Recognition of a TfoX N-terminal domain by a minibinder

The starting design, an 81-residue minibinder, lay with its second helix and part of its sheet against the TfoX N-terminal domain-containing protein of Subtercola boreus. All structures and outcomes here came from computation, and no affinity was measured.

Target sequence: MPTTEELFEALAAELLAQGAERSQMMGRPMFAVNGRMFACLSNDRLGVRLGAGTPELADALAVPGATLFSPGASKNGGGHRVWRDWASLPASAADAWPDVAGAALRHRLA

Starting binder sequence: MIISELEELVKEYENDESVDNKLHIFDVDGIKIYMFRVGGIFYFLDDNDNAFYSDKDGVHVILDDDIREMLIDDVEERLDN

The predicted pose of the binder on its target:
């Protein structure tokens, strides 16, 4: 059974082929394009920037287990703030990760 | 210039384990600076929400708004703990 990290690495191969840049900030693996983050792995969940009020965000939030993304969710206390333009998808929904991350990359390029 | 002063902090603390995941607060020329280290990288936030990180090539400004907001949240979490 693949770990969350292995699932993220498989996603990385697809996104790098589409021109994404790989980085790590504050202990979180992430993807950016032109220096602007559009996806990251935080608390074993994939965060993706899809834009407030967009159909892409609504579709991502309809995935079982999806929530709005919380950037400050550490194991020691977790952040309470959510970003209304980002979705958070669990590793159990990893089959959806390539589609939603690809949409986030395209949204960041627009 | 704040960048050179942050570089001095990196040199001072680069071998100090007490800054790993733990917040330190400094006054640098009348500006409050929050500092912590994760994975060998120093992160800095001033009290005007200017954000920086340090790697082997020096101190860099964090220009992406989402990355800066994530750092602000991480600093706030460390203040509460």
């Amino acid at each position: 059974m693949p770990t969350t990290e292995e699932l993220f690495e498989a996603l990385a191969a697809e996104l790098l082929a589409q021109g994404a840049e790989r980085s790590q900030m504050m202990g979180r693996p992430m993807f950016a394009v032109n220096g602007r983050m559009f996806a990251c792995l935080s608390n074993d969940r994939l965060g993706v920037r899809l834009g407030a009020g967009t159909p892409e965000l609504a579709d991502a939030l309809a995935v079982p287990g999806a929530t709005l993304f919380s950037p400050g969710a550490s194991k020691n206390g977790g952040g309470h703030r959510v970003w209304r333009d980002w979705a958070s998808l669990p590793a159990s929904a990893a089959d959806a990760w390539p589609d939603v991350a690809g949409a986030a990359l395209r949204h960041r390029l627009a | 210039m704040i960048i050179s002063e942050l570089e001095e902090l990196v040199k001072e603390y680069e071998n100090d384990e007490s800054v790993d995941n733990k917040l330190h607060i400094f006054d640098v020329d009348g500006i409050k600076i929050y500092m912590f280290r994760v994975g060998g990288i120093f992160y800095f936030l001033d009290d005007n929400d200017n954000a920086f990180y340090s790697d082997k090539d020096g101190v860099h400004v964090i220009l992406d708004d989402d990355i800066r907001e994530m750092l602000i949240d991480d600093v706030e979490e460390r203040l509460d703990n």

Binder residues F36, Y43, Y53, I62, I67, M70 and L71 gathered around the target's M25 and M26. Nearby, the binder's acidic D64, D66, E69, D73 and D74 paired with target arginines. Each variant carried several substitutions in the binder and was compared with the baseline, the best design up to that point, initially the starting one.

D64Y+D66M+D73P made predicted binding much weaker, leaving no reliable pose. The three aspartates had formed salt bridges with target R108, R49 and R81. Their replacements were uncharged, and proline could also have distorted the helix.

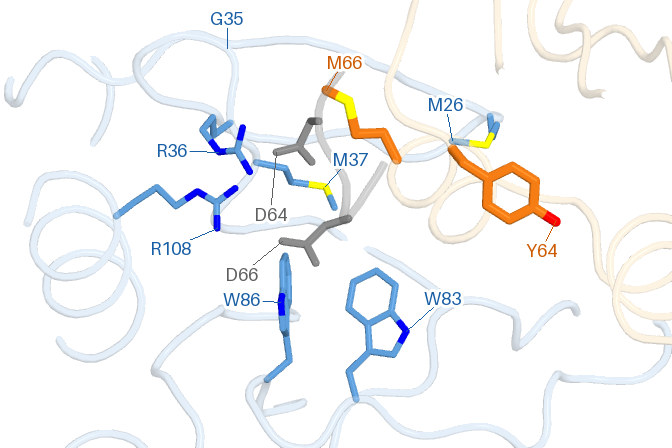
D64Y and D66M are overlaid on the baseline pose near target R36, W83 and R108, with old side chains gray, new ones orange and target residues blue. Throughout, dashed lines are the polar contacts of just the one model drawn; the text goes by what most predictions agree on, which may be fewer bonds.

D64E+D66W+D73Q was strongly disfavored by the calculation, which could not place the binder with confidence. Glutamate preserved the charge at 64, but bulky tryptophan could not reproduce the pairing of binder D66 with target R49 and R108, and glutamine removed the charge facing target R81.

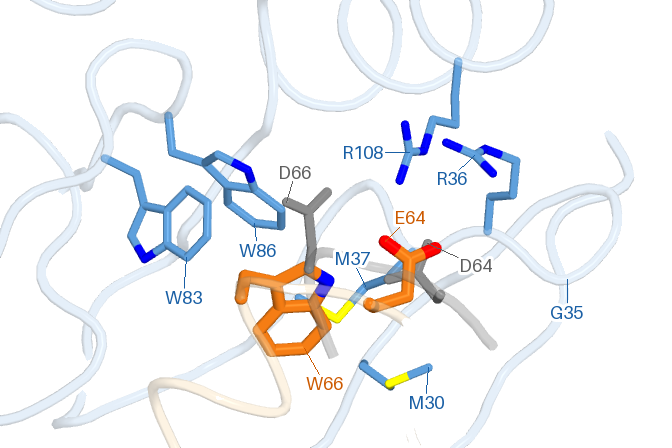
D66W and D64E are shown with target R36, W83, W86 and R108.

With V38M+Y53R+M70R, the modelled interface deteriorated sharply and the pose became uncertain. Binder M70 had nestled among target M26, R28, M37, F69, P71 and W83, while binder Y53 had covered target M25. Positive charges probably suited neither of these largely nonpolar sites.

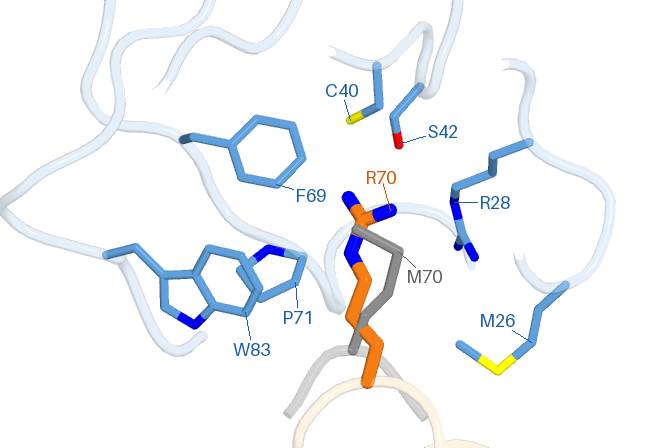
M70R is shown among target M26, R28, F69, P71 and W83.

Y53F+D64F+E77L was a far poorer predicted binder, without a dependable pose. Position 53 lost only a hydroxyl, and binder E77 had merely grazed the target. Suspicion therefore fell on the loop residue D64, which had rested against target R36 and paired with target R108.

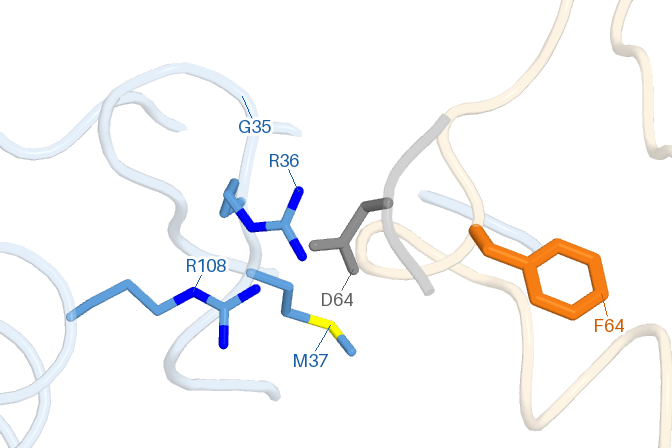
D64F is overlaid on the baseline pose beside target R36, M37 and R108.

Predicted binding was weaker for V38I+Y43T+I62L. Isoleucine at 38 gained packing against target M26, but the short threonine at 43 lost both the contact with target M25 and the hydrogen bond to the M26 backbone. Leucine at 62 also let go of target M25, and binder D64 stopped packing against target R36. These losses apparently outweighed the gain.

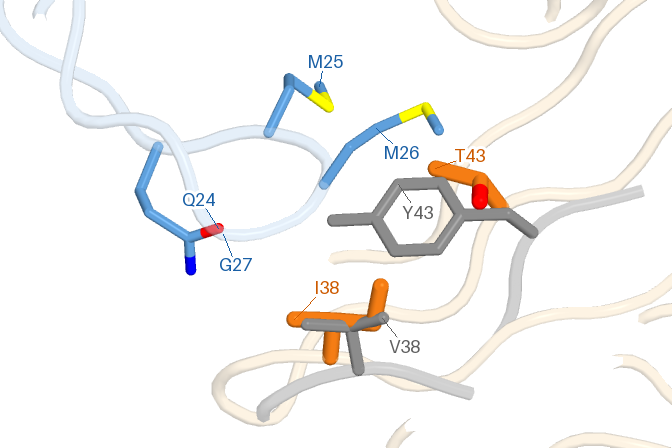
Y43T and V38I are shown along target Q24, M25, M26 and G27.

Y53K+D64Y+I67N made the modelled interaction much weaker, and no convincing pose emerged. Binder Y53 and I67 had both touched target M25, with I67 also reaching target M30 and M37. Polar side chains were probably poor partners for these methionines, and the acid at 64 was gone as well.

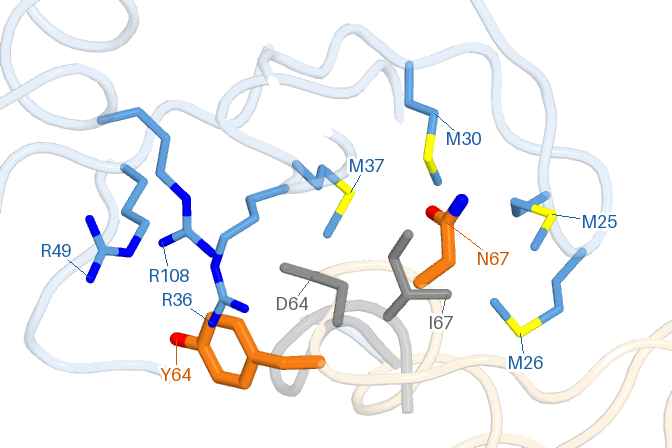
D64Y and I67N are overlaid on the baseline pose near target M25, M30, R36 and R108.

The calculation heavily disfavored D66A+M70Y+E77T and gave it no trustworthy placement. Alanine could not maintain the two salt bridges of binder D66. Tyrosine's rigid ring may also have fitted badly where flexible M70 had lain between target methionines and aromatic rings.

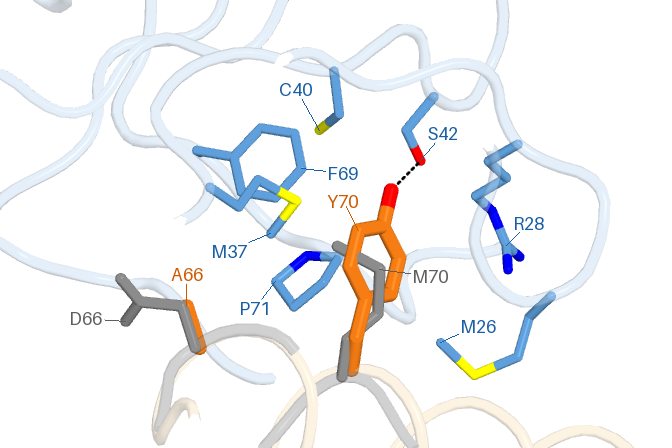
M70Y and D66A are shown with target M26, M37, F69 and P71.

D65N+D66E+D74V was a poorer predicted binder. Glutamate at 66 kept the salt bridges to target R49 and R108, and position 65 made no lasting contact in either form. The clearest loss was the bridge from binder D74 to target R28, for which a new one between binder E76 and target R81 seemingly did not compensate.

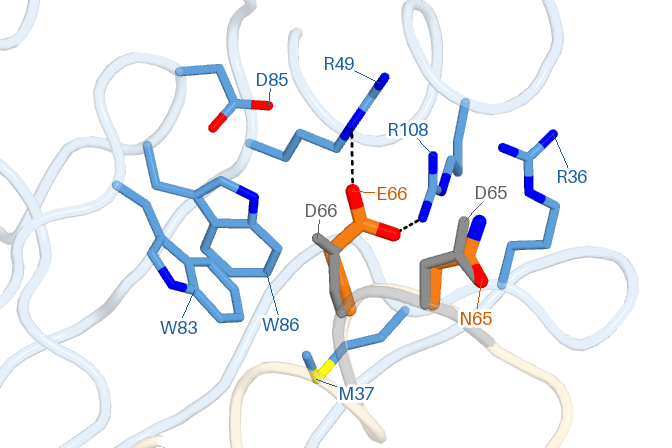
D66E and D65N are shown near target R49, W83, W86 and R108.

The modelled interface deteriorated with I67L+L71F+E77D. Leucine at 67 traded target M30 for M26, phenylalanine at 71 still lay against target M26, and position 77 stayed peripheral. Side-chain shape may have mattered even with the chemistry conserved, though the contacts offered no firm explanation.

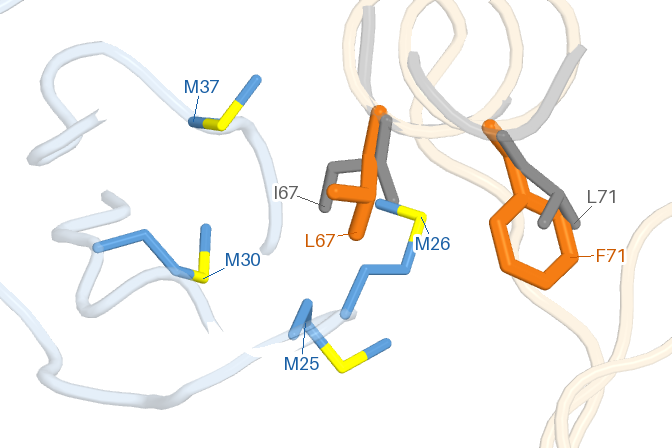
I67L and L71F are shown against target M25, M26, M30 and M37.

For F36W+D64E+D66K, predicted binding was far weaker and the pose unresolved. Lysine put a positive charge where binder D66 had joined target R49 and R108, making repulsion a likely contributor. The other substitutions enlarged the side chains that had met target M26 and R36.

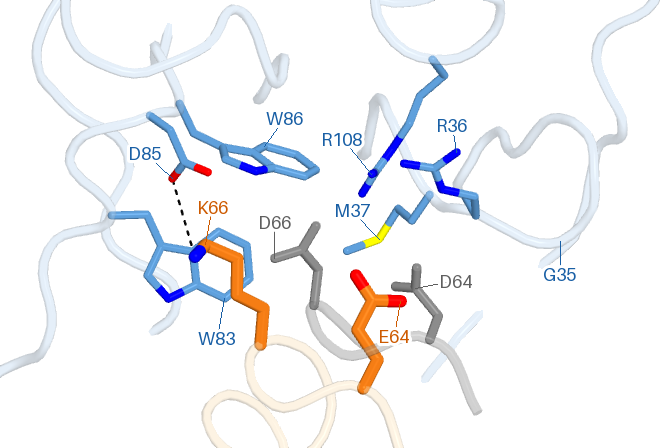
D66K and D64E are shown beside target R36, D85, W86 and R108.

Y43E+D66N+E69M weakened the modelled interaction. Glutamate at 43 retained the tyrosine's contacts, and binder V38 gained one with target G27. Asparagine at 66 still packed against target W83 and W86, but offered only a hydrogen bond to target R108 in place of two salt bridges. Methionine at 69 kept target W83 and lost the bridge to R81. Reduced charge pairing was a plausible cause.

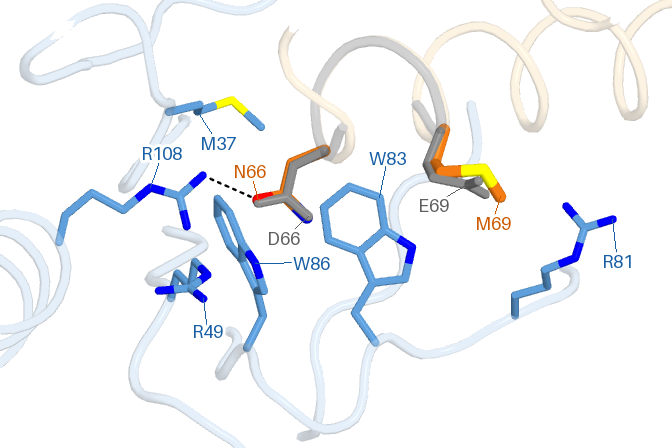
D66N and E69M are shown with target R49, R81, W83 and R108.

E69D+M70V+L71R proved a much poorer predicted binder that could not be positioned reliably. The acid facing target R81 became shorter, valine lacked the reach of binder M70, and arginine replaced a leucine lying against target M26. Much of the nonpolar packing was probably compromised.

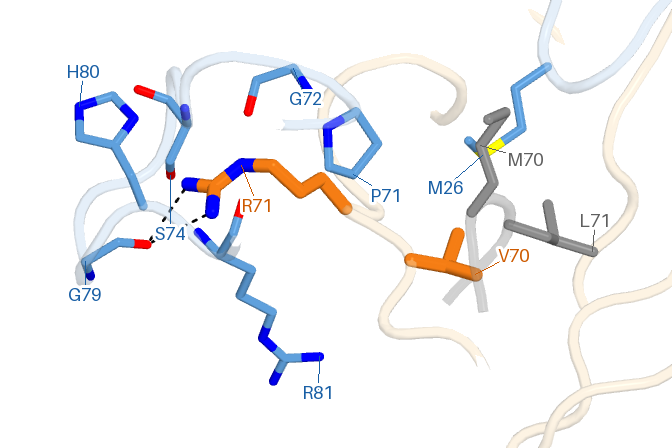
M70V and L71R are shown near target M26, P71 and R81.

With D66E+I67K+M70R, predicted binding fell steeply and the pose was in doubt. Glutamate at 66 had kept its contacts in an earlier variant. The likelier problem was the pair of positive charges replacing binder I67 and M70, both of which had packed against target M37.

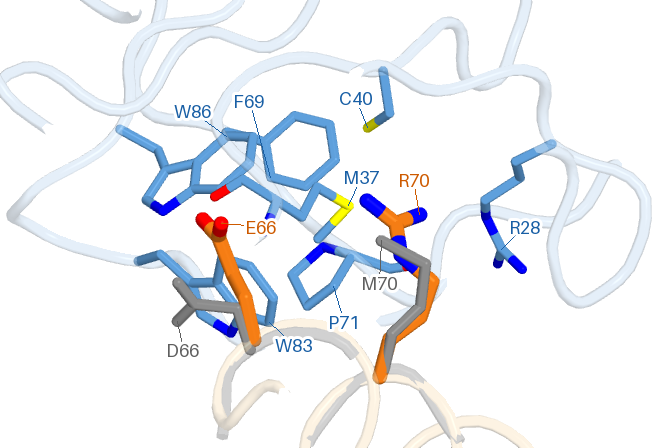
M70R and D66E are overlaid on the baseline pose near target R28, M37, F69 and W83.

K32E+E69Q+E77K was favored by the calculation and became the baseline. Glutamine at 69 gave up the salt bridge to target R81 but packed against it and W83, while lysine at 77 settled against target S74. Binder E76 now paired with target R81, and binder D73 gained a hydrogen bond to target W83. Position 32 remained out of contact. The rearrangement along the helix may have explained the gain, though no single substitution could be credited.

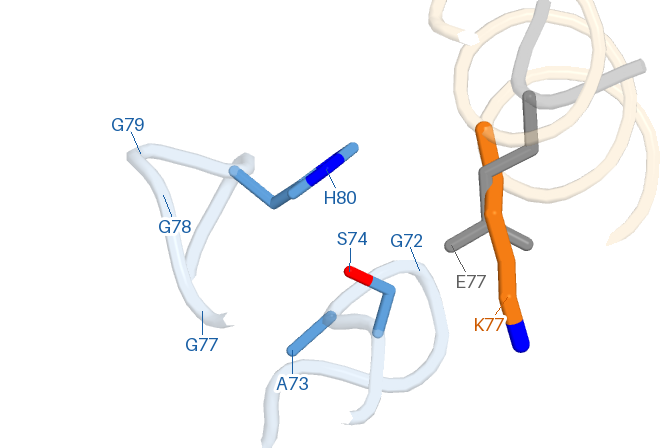
E77K is shown beside target G72, A73, S74 and G79.

F36A+D64N+D80S made the modelled interface far worse than the new baseline, with no credible pose. Alanine removed a ring that had covered target M26, and asparagine kept the size of binder D64 without the charge that paired with target R108. Binder D80 had only brushed target H80 and probably mattered less.

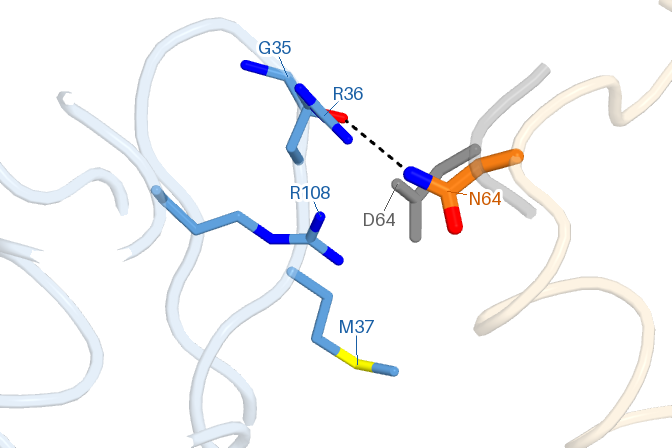
D64N is shown beside target R36, M37 and R108.

The modelled interaction became much weaker with D66G+D74E+E76K, and the binder's placement was uncertain. Glycine removed the side chain bridging target R49 and R108 and may have loosened the helix. Lysine reversed the charge facing target R81, while the acid facing target R28 grew longer.

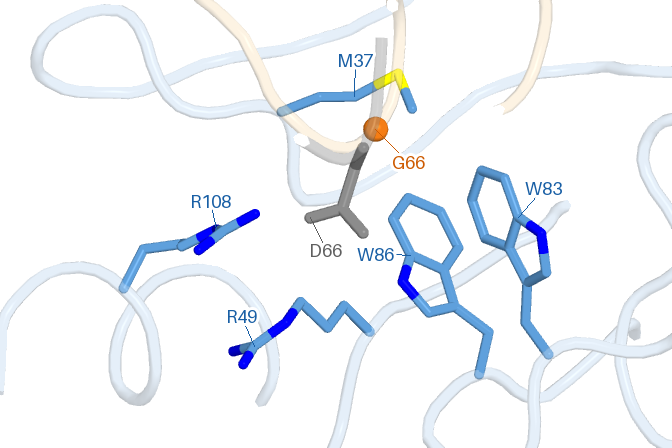
D66G is shown with target R49, W83, W86 and R108.

Q69H+L71P+E76M was strongly disfavored in the prediction and yielded no secure pose. Proline, which cannot donate a backbone hydrogen bond, probably disturbed the helix where binder L71 had met target M26. The other two substitutions altered side chains that had engaged target R81.

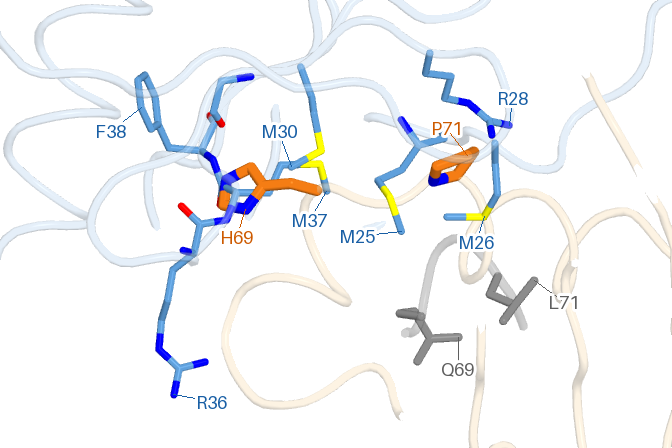
Q69H and L71P are overlaid on the baseline pose near target M25, M26, R28 and M37.

L63K+K77A+D80E left predicted binding essentially unchanged, so the baseline was kept. Position 63 had no persistent contact, and position 80 remained at the fringe. Alanine at 77 lost the packing against target S74, suggesting that this contact contributed little.

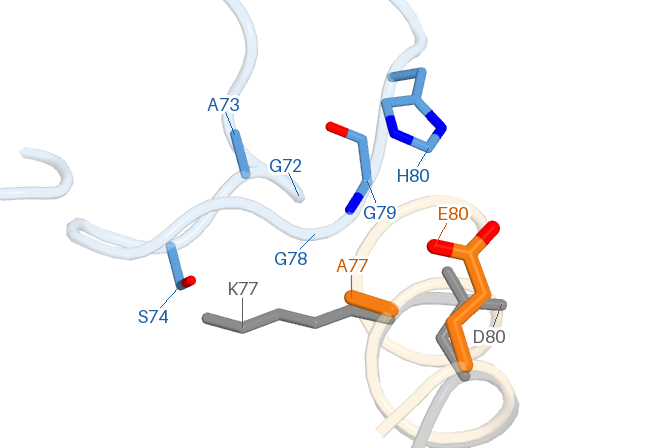
K77A and D80E are shown along target G72, S74, G78 and H80.

Predicted binding was stronger with I41V+A51G+S54T, which became the baseline. None of these strand positions held a steady contact with the target before or after. Elsewhere, binder K77 gained packing against target G72, and binder I62 lost its contact with target M25. A subtle adjustment of the sheet was possible, but the contacts did not explain the improvement.

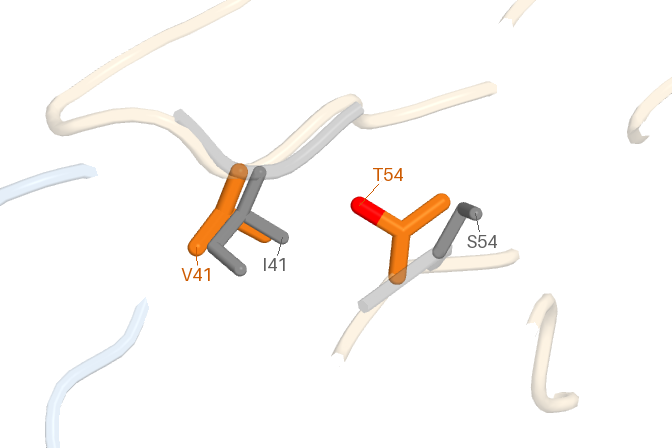
I41V and S54T are shown, with no target residue near enough to be drawn.

The best design overall thus carried K32E+I41V+A51G+S54T+E69Q+E77K. It had a confidently modelled interface and was a far better predicted binder than the starting design.

Final binder sequence: MIISELEELVKEYENDESVDNKLHIFDVDGIEIYMFRVGGVFYFLDDNDNGFYTDKDGVHVILDDDIRQMLIDDVEKRLDN

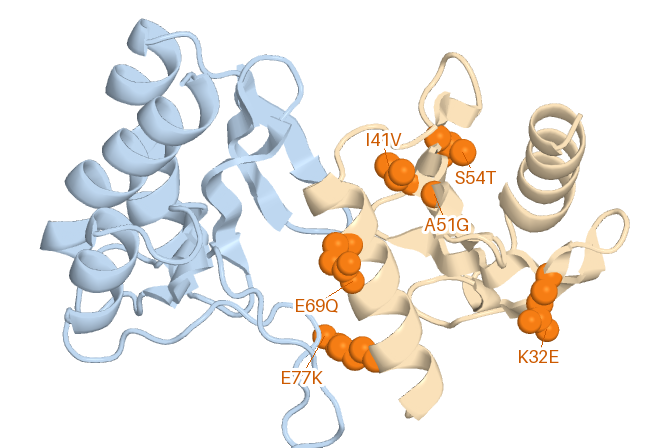
The final complex is shown with the target pale blue, the binder pale orange and the side chains that differ from the start as orange spheres.

For this target, the predictions favored a nonpolar center bordered by acids. Binder F36, V38, Y43, Y53, I67 and L71 enclosed target M25 and M26, with Y43 adding a hydrogen bond to the backbone. Flexible M70 reached further, to target M37, F69, P71 and W83. Around this center, binder D64 paired with target R36 and R108, D66 with R49 and R108, D74 with R28, and D73 and E76 with R81. Neutral glutamine served at 69, and position 77 tolerated both lysine and alanine.

Every variant that changed binder D64, D66 or M70 was disfavored by the calculation, although none changed those residues alone. The predictions therefore favored keeping them, and avoiding charges in the methionine patch, neutral or basic replacements for the acids at 64, 66 and 74, and proline within the binding helix. The predicted gains came from variants that changed the rim and positions outside the interface while leaving the central side chains in place.